# Side-chain replacements in a nanobody against HigA-2

The starting design is a 124-residue nanobody that meets the bacterial antitoxin HigA-2 mainly through its CDR2 and CDR3 loops. Every structure and effect described here comes from computer prediction, with nothing measured in a lab.

Target sequence: MDNTLFDDLVSSIKEAGAIKRKEIQASHVTEMVLPNIKEVREKTGLSQNEFAARLHISPRTLQNWEQGRRYPTGPAATLIRILDAHPTLI

Starting nanobody: QVQLQESGGGLVQAGGSLRLSCTTSGRIPSNYVISWFRQAPGEEREFVGAINLSDGTTYYADSVKGRFTISRDNAKNTFYLQMNSLKTEDTAVYYCAAVRARGGEVDFTEVNYWGQGTQVTVSS

Predicted complex (target, then binder):
């Protein structure tokens, strides 16, 4: 019996491990990316004015974020990520 | 002052990948965001993506989302733009930039420091 069957098995195990590592990396990268703020708001069902009031920001600030002129940082960015995952919290 | 140096540009076939590097002079204060911009011939410089130094949050233009990834080397003053699935419309001079975050926001139209740029050419 040559080693062809063994080599095929080893290759399959390596491929399964590589796929799992790639899936873990992709999930981690997605968690660090700031989501589309308009899409997050739309998931909550709130208007710009309602969403801004709930976040204690001005409607102008929210408009700037949704237009991509400015982006939230720090705690505001974290809140957006939380609401993307859990839109019913607001 | 902050000095930025890009590297890694070159010629690549469509569908290919390329990684750009941005090395910064010394330590960059954590209230800065390191950004990538690009400029195609005859066009205005456009935002590509950025990474916030304080919390690692990344931002991407819609045109590159899912294809480009920004990262940093924790041990070095170096930032990367990994470009995958390249298209001919990605052909441009790519710039590294530093933008100061203020008041819980960053304004990518008000760049504080620019690098010199590195050419990326995507051939069909």
């Amino acid at each position: 019996m040559d080693n062809t069957l063994f080599d095929d098995l080893v290759s399959s195990i390596k491929e399964a491990g590589a796929i799992k590592r790639k899936e873990i990396q992709a999930s981690h990268v997605t968690e660090m990316v700031l989501p589309n703020i308009k899409e997050v708001r739309e998931k909550t069902g709130l208007s710009q004015n309602e969403f801004a009031a709930r976040l204690h920001i001005s409607p102008r600030t929210l408009q700037n974020w949704e237009q991509g002129r400015r982006y939230p940082t720090g705690p505001a960015a974290t809140l957006i990520r939380i609401l993307d995952a859990h839109p019913t919290l607001i | 002052q902050v000095q930025l140096q890009e590297s890694g540009g070159g010629l690549v076939q469509a569908g290919g990948s390329l990684r750009l590097s941005c090395t910064t002079s010394g330590r960059i204060p954590s209230n800065y965001v390191i950004s990538w911009f690009r400029q195609a011939p005859g066009e205005e410089r456009e935002f590509v993506g950025a990474i916030n130094l304080s919390d690692g949050t990344t931002y991407y233009a819609d045109s590159v989302k899912g294809r480009f990834t920004i990262s940093r080397d924790n041990a070095k003053n170096t930032f990367y733009l990994q470009m995958n699935s390249l298209k001919t419309e990605d052909t441009a001079v790519y710039y590294c930039a530093a933008v100061r975050a203020r008041g819980g926001e960053v304004d990518f139209t008000e760049v504080n420091y620019w690098g010199q740029g590195t050419q990326v050419t995507v051939s069909s």

Residues are numbered sequentially along each chain, not by an antibody scheme.

In CDR2, T58 forms backbone hydrogen bonds with the target's M32 and L34, while T57 rests against target L34 and hydrogen-bonds to R81. The nanobody's Y59 lies against target L34 and Y71 and hydrogen-bonds to the backbone of P72. Next door, framework residue Y60 touches target V33.

In CDR3, G104 and V106 pair their backbones with the target's T73 and Y71, respectively. The nanobody's E105 and D107 form salt bridges with target R70, E105 also hydrogen-bonds to target W65, and F108 leans on target Y71.

Each variant is built from, and compared with, the baseline: the best design so far.

## T58->N

Replacing T58 in CDR2 with asparagine leaves predicted affinity about the same. The backbone bonds to target M32 and L34 persist, and the new side chain touches target V33. Trading one small polar residue for another seems to offer this greasy stretch little, and the baseline stays.

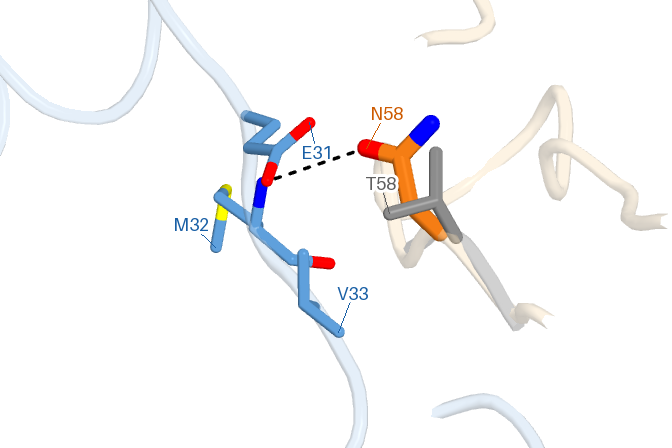
T58->N near target E31, M32 and V33, with the old side chain in gray, the new one in orange and target residues in blue. These views use one predicted model apiece and draw its polar contacts as dashes; the text counts only contacts that most of the models share.

## G104->Y

A tyrosine in place of CDR3's G104 makes no real difference to predicted affinity. The hydrogen bonds to target T73 survive, and the ring reaches target N3 and P75. There is evidently room for a large residue, but extra contact alone does not earn it a place.

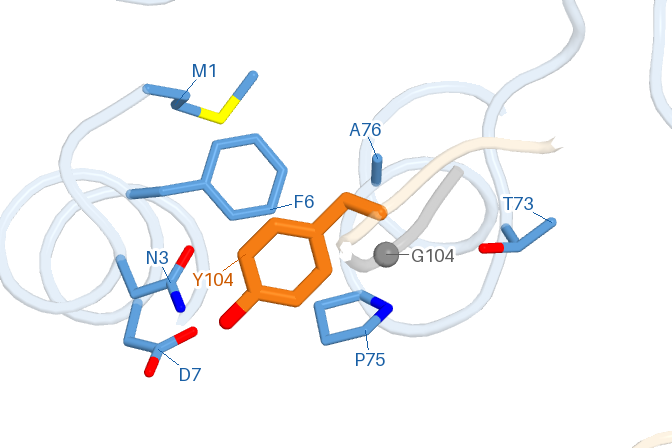
G104->Y, with the old binder laid onto the new pose, near target residues including N3, T73 and P75.

## T58->L

With leucine at position 58, predicted affinity is higher. The backbone pairing is unchanged, while the side chain now nestles against target M32 and V33. Both are hydrophobic, so the gain plausibly comes from covering nonpolar surface that threonine leaves open. This variant becomes the baseline.

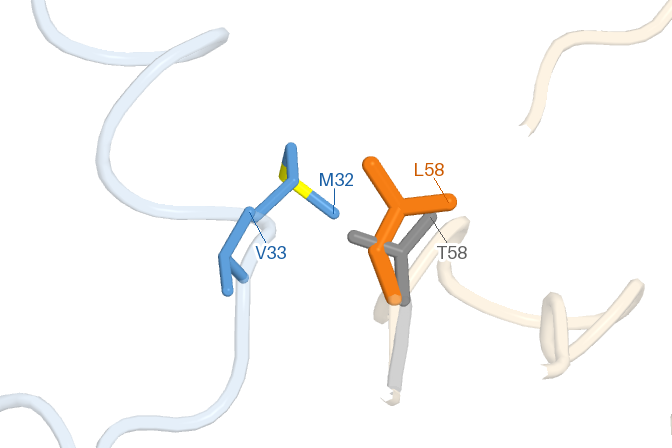
T58->L beside the target's M32 and V33.

## Y59->F

Changing CDR2's Y59 to phenylalanine lowers predicted affinity. The ring still meets target L34 and Y71, but without its hydroxyl it cannot hydrogen-bond to the backbone of P72. That loss probably outweighs the new contacts that the nanobody's F108 and T109 make with target R69. Tyrosine stays.

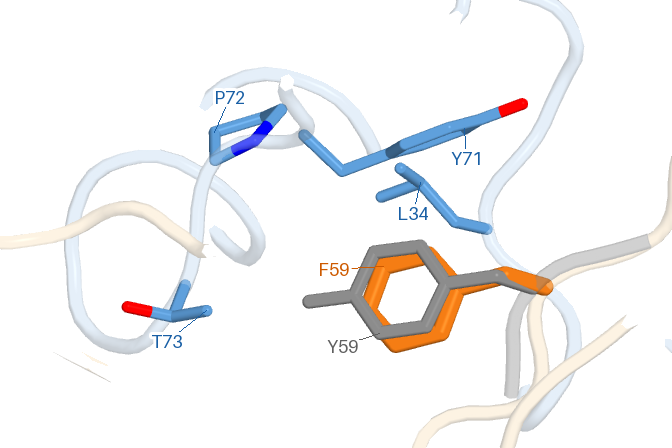
Y59->F among target L34, Y71, P72 and T73.

## T57->I

Predicted affinity holds roughly steady when isoleucine replaces T57 in CDR2. The hydrogen bond to target R81 gives way to glancing contact with M32, L34, A77 and T78. Elsewhere, the nanobody's D55 gains a hydrogen bond to the backbone of target G74, and L58 loses its side-chain contact with target M32. These shifts may cancel out, and the replacement is not kept.

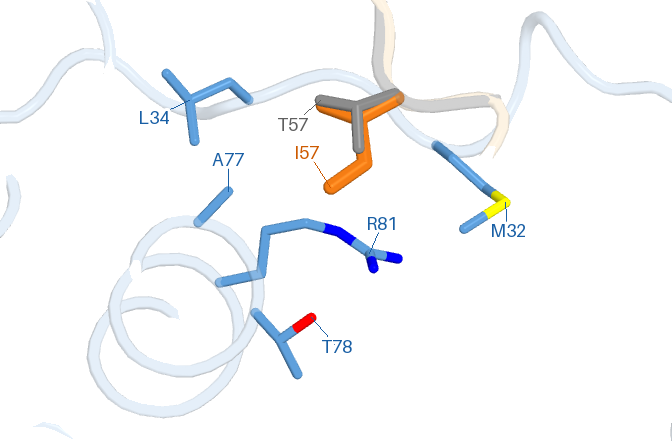
T57->I with target M32, L34, A77, T78 and R81.

## L58->D

Aspartate at position 58 gives much lower predicted affinity. The backbone bonds and the contact with target V33 remain, but the side chain no longer rests on M32. Since neutral asparagine makes similar contacts and does about as well as threonine, charge is a likely extra cost: a carboxylate is hard to strip of water beside hydrophobic residues.

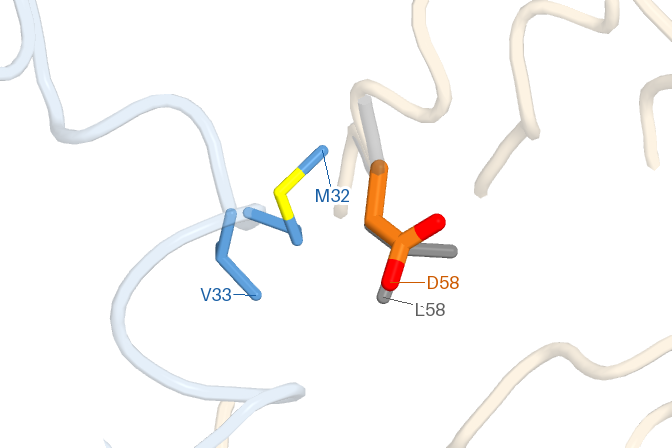
L58->D next to target M32 and V33.

## L58->P

Putting proline at position 58 sends predicted affinity far lower. The nanobody can no longer be placed on the target with confidence, so there are no new contacts to read. Proline lacks an amide hydrogen and restricts the backbone, which would be expected to disrupt the pairing with target M32 and L34.

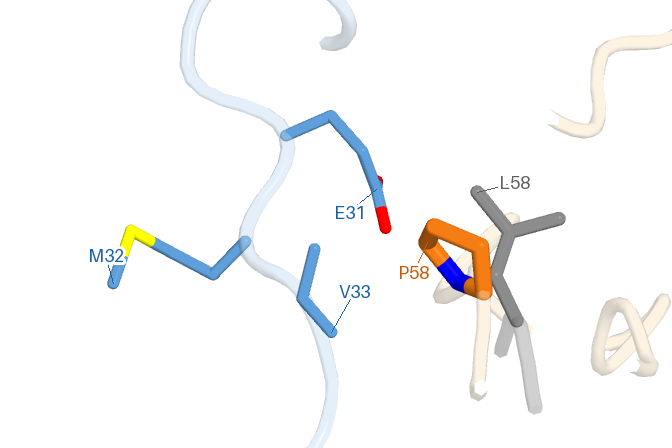
L58->P shown with target E31, M32 and V33.

## L58->I

Swapping L58 for isoleucine leaves predicted affinity essentially level. It keeps leucine's backbone bonds and its contacts with target M32 and V33, while the nanobody's D55 picks up a hydrogen bond to the backbone of target G74. Either aliphatic shape appears to serve here. The baseline keeps leucine.

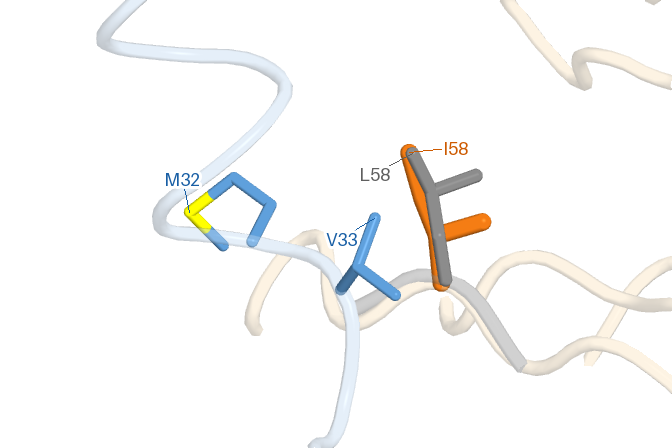
L58->I alongside target M32 and V33.

## F108->Y

Predicted affinity drops sharply when CDR3's F108 becomes tyrosine. The ring still lies against target Y71, and the backbone even gains a hydrogen bond with target R69, so the contacts do not explain the result. One possibility is that the added hydroxyl sits where it has no room or no polar partner.

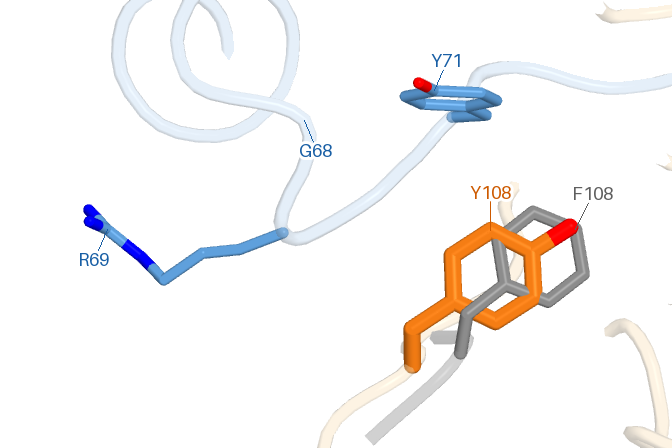
F108->Y near target G68, R69 and Y71.

## V33->P

Replacing the nanobody's own V33, in CDR1, with proline makes predicted affinity far lower. The valine has no consistent contact with the target, yet the variant yields no reliable bound arrangement. The effect is probably indirect, with proline distorting the structure that supports the binding loops.

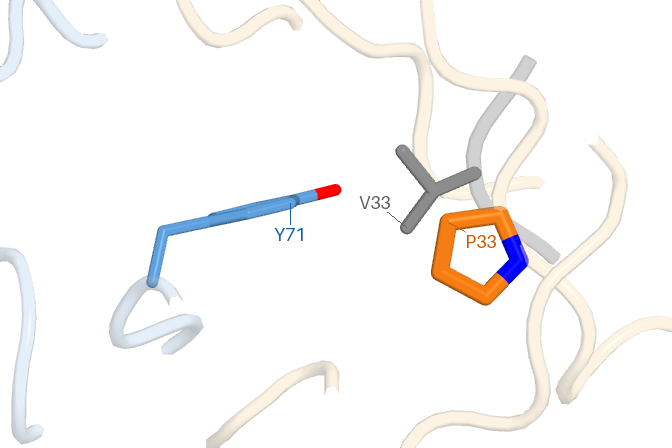
The nanobody's V33->P, shown with target Y71.

## V106->Y

Tyrosine at CDR3 position 106 brings a large fall in predicted affinity. Valine fits against both Y71 and T73 of the target, whereas tyrosine loses the side-chain contact with Y71 despite keeping the backbone pairing. The nanobody's E105 also loses its backbone bond to target T73, and L58 its side-chain contact with target M32. The ring may be too bulky, nudging the wider interface out of place.

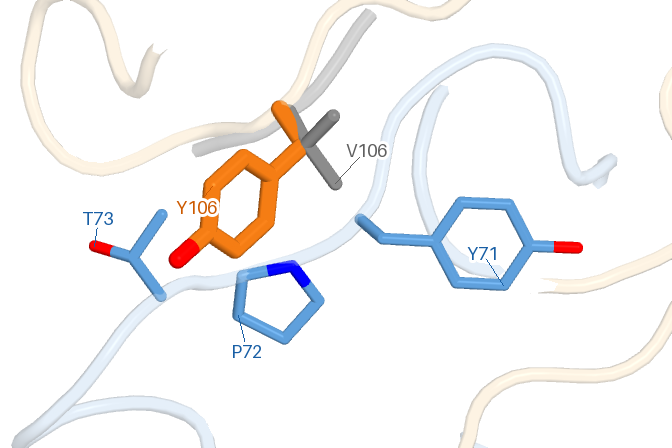
V106->Y beside target Y71, P72 and T73.

## N52->Q

Lengthening CDR2's N52 to glutamine results in lower predicted affinity. Both residues only graze target T73, so the contacts offer no explanation. The shorter asparagine may better support the loop's shape, and it stays.

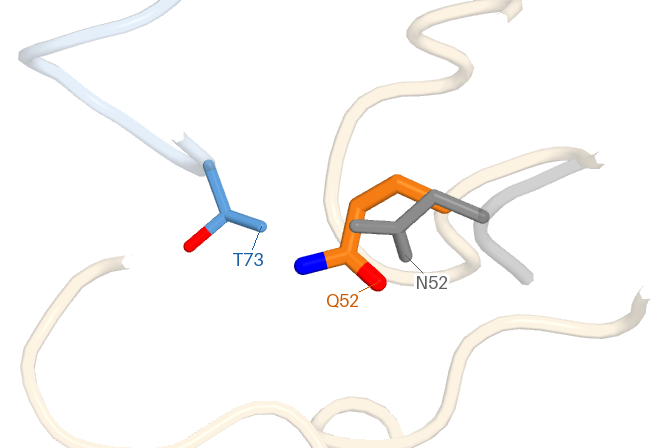
N52->Q with the target's T73.

## T57->L

Leucine in place of T57 raises predicted affinity. It gives up the hydrogen bond to target R81 and settles against M32, V33 and L34. The nanobody's neighboring L58 shifts its side-chain contact from target M32 to E31, and F108 gains a backbone bond with target R69.

Isoleucine is similarly hydrophobic but only brushes this surface and brings no gain, which suggests that shape matters here. Leucine branches farther from the backbone and may reach the patch more easily. The baseline now carries both L57 and L58.

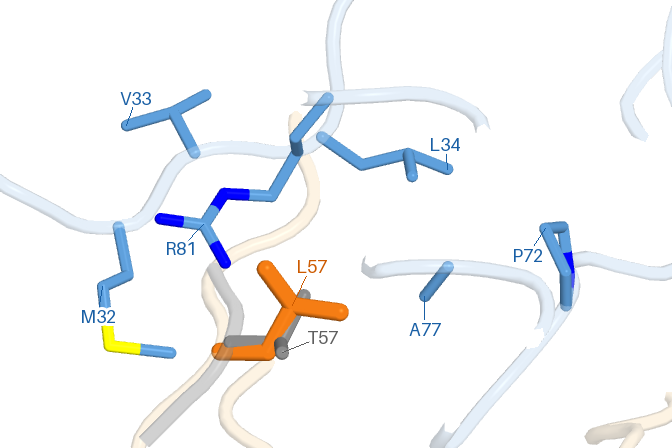
T57->L among target M32, V33, L34, P72, A77 and R81.

## D55->V

When valine replaces D55 in CDR2, predicted affinity is lower. Aspartate skims target M32 and G74, while valine skims only M32, and a new contact between the nanobody's A101 and target T73 does not compensate. At this edge of the interface, a polar residue may better suit the loop and the surrounding water.

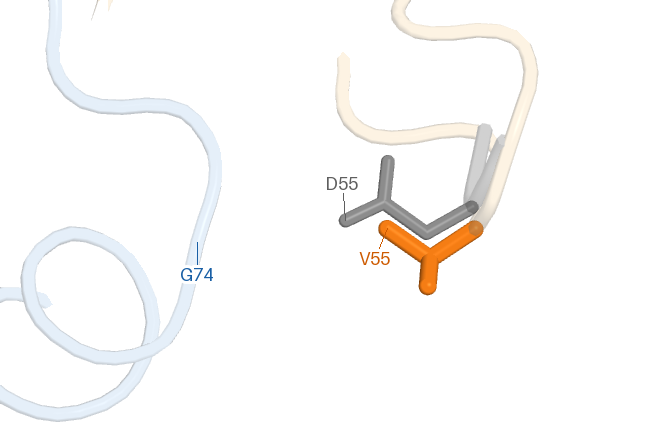
D55->V near the target's G74.

## L58->T

Returning position 58 to threonine lowers predicted affinity. Threonine keeps the backbone pairing and adds a hydrogen bond to the backbone of target M32, but loses leucine's contacts with target E31 and V33. The larger nonpolar side chain seems to matter even with L57 present, so L58 stays.

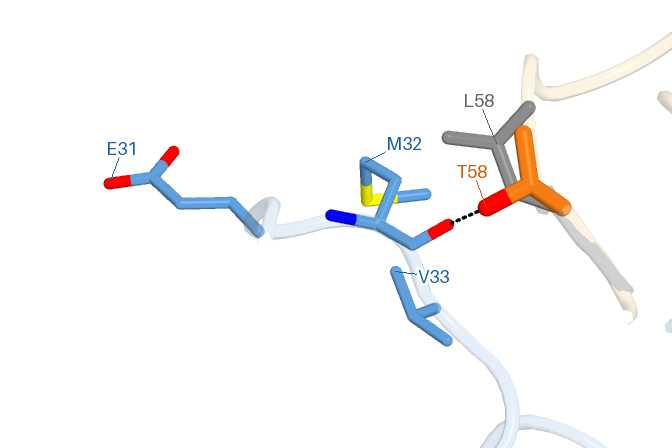
L58->T beside target E31, M32 and V33.

## T109->Q

Exchanging CDR3's T109 for glutamine has little effect on predicted affinity. Either side chain rests against target R69, suggesting some tolerance at this position. The baseline is unchanged.

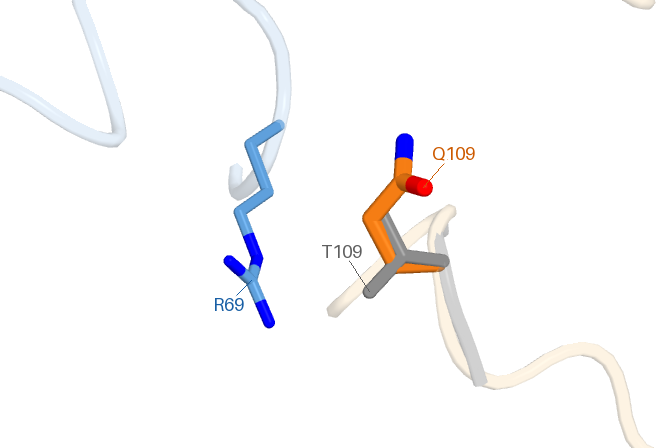
T109->Q next to the target's R69.

## The final design: T57->L/T58->L

The best design overall carries T57->L/T58->L. Its predicted affinity is much higher than the starting design's, and its interface is modelled with moderate confidence.

Final nanobody: QVQLQESGGGLVQAGGSLRLSCTTSGRIPSNYVISWFRQAPGEEREFVGAINLSDGLLYYADSVKGRFTISRDNAKNTFYLQMNSLKTEDTAVYYCAAVRARGGEVDFTEVNYWGQGTQVTVSS

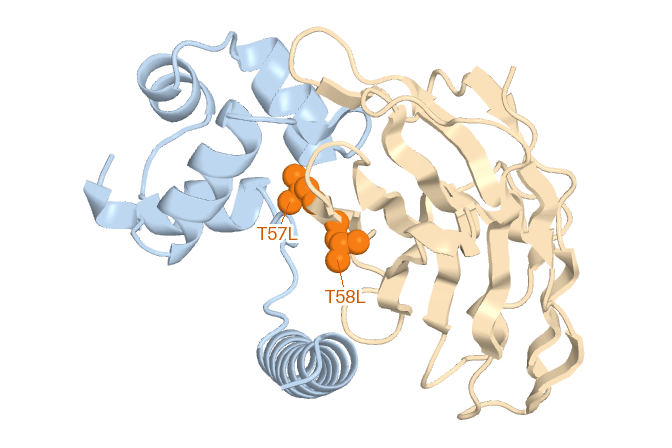
The whole final complex, with the target in pale blue, the nanobody in pale orange and the T57->L/T58->L side chains as orange spheres.

## What HigA-2 wants from a binder

Along the target's E31 to L34, the predictions favor backbone pairing reinforced by aliphatic side chains. Nanobody position 58 takes leucine or isoleucine, while position 57 does best with leucine among the residues tried. Position 59 favors tyrosine, whose hydroxyl reaches the backbone of target P72.

Along the target's R69 to T73, the favored design pairs its CDR3 backbone with the target and sets a compact V106 and a nonpolar F108 against target Y71. Its acidic E105 and D107 meet target R70, although no variant tests them. Nanobody positions 104 and 109 accept the larger residues tried, without benefit.

On the nanobody, the predictions argue most strongly against proline at 33 or 58, aspartate at 58, and tyrosine at 106 or 108. They also favor keeping N52 and D55, even though both make only light contact with the target.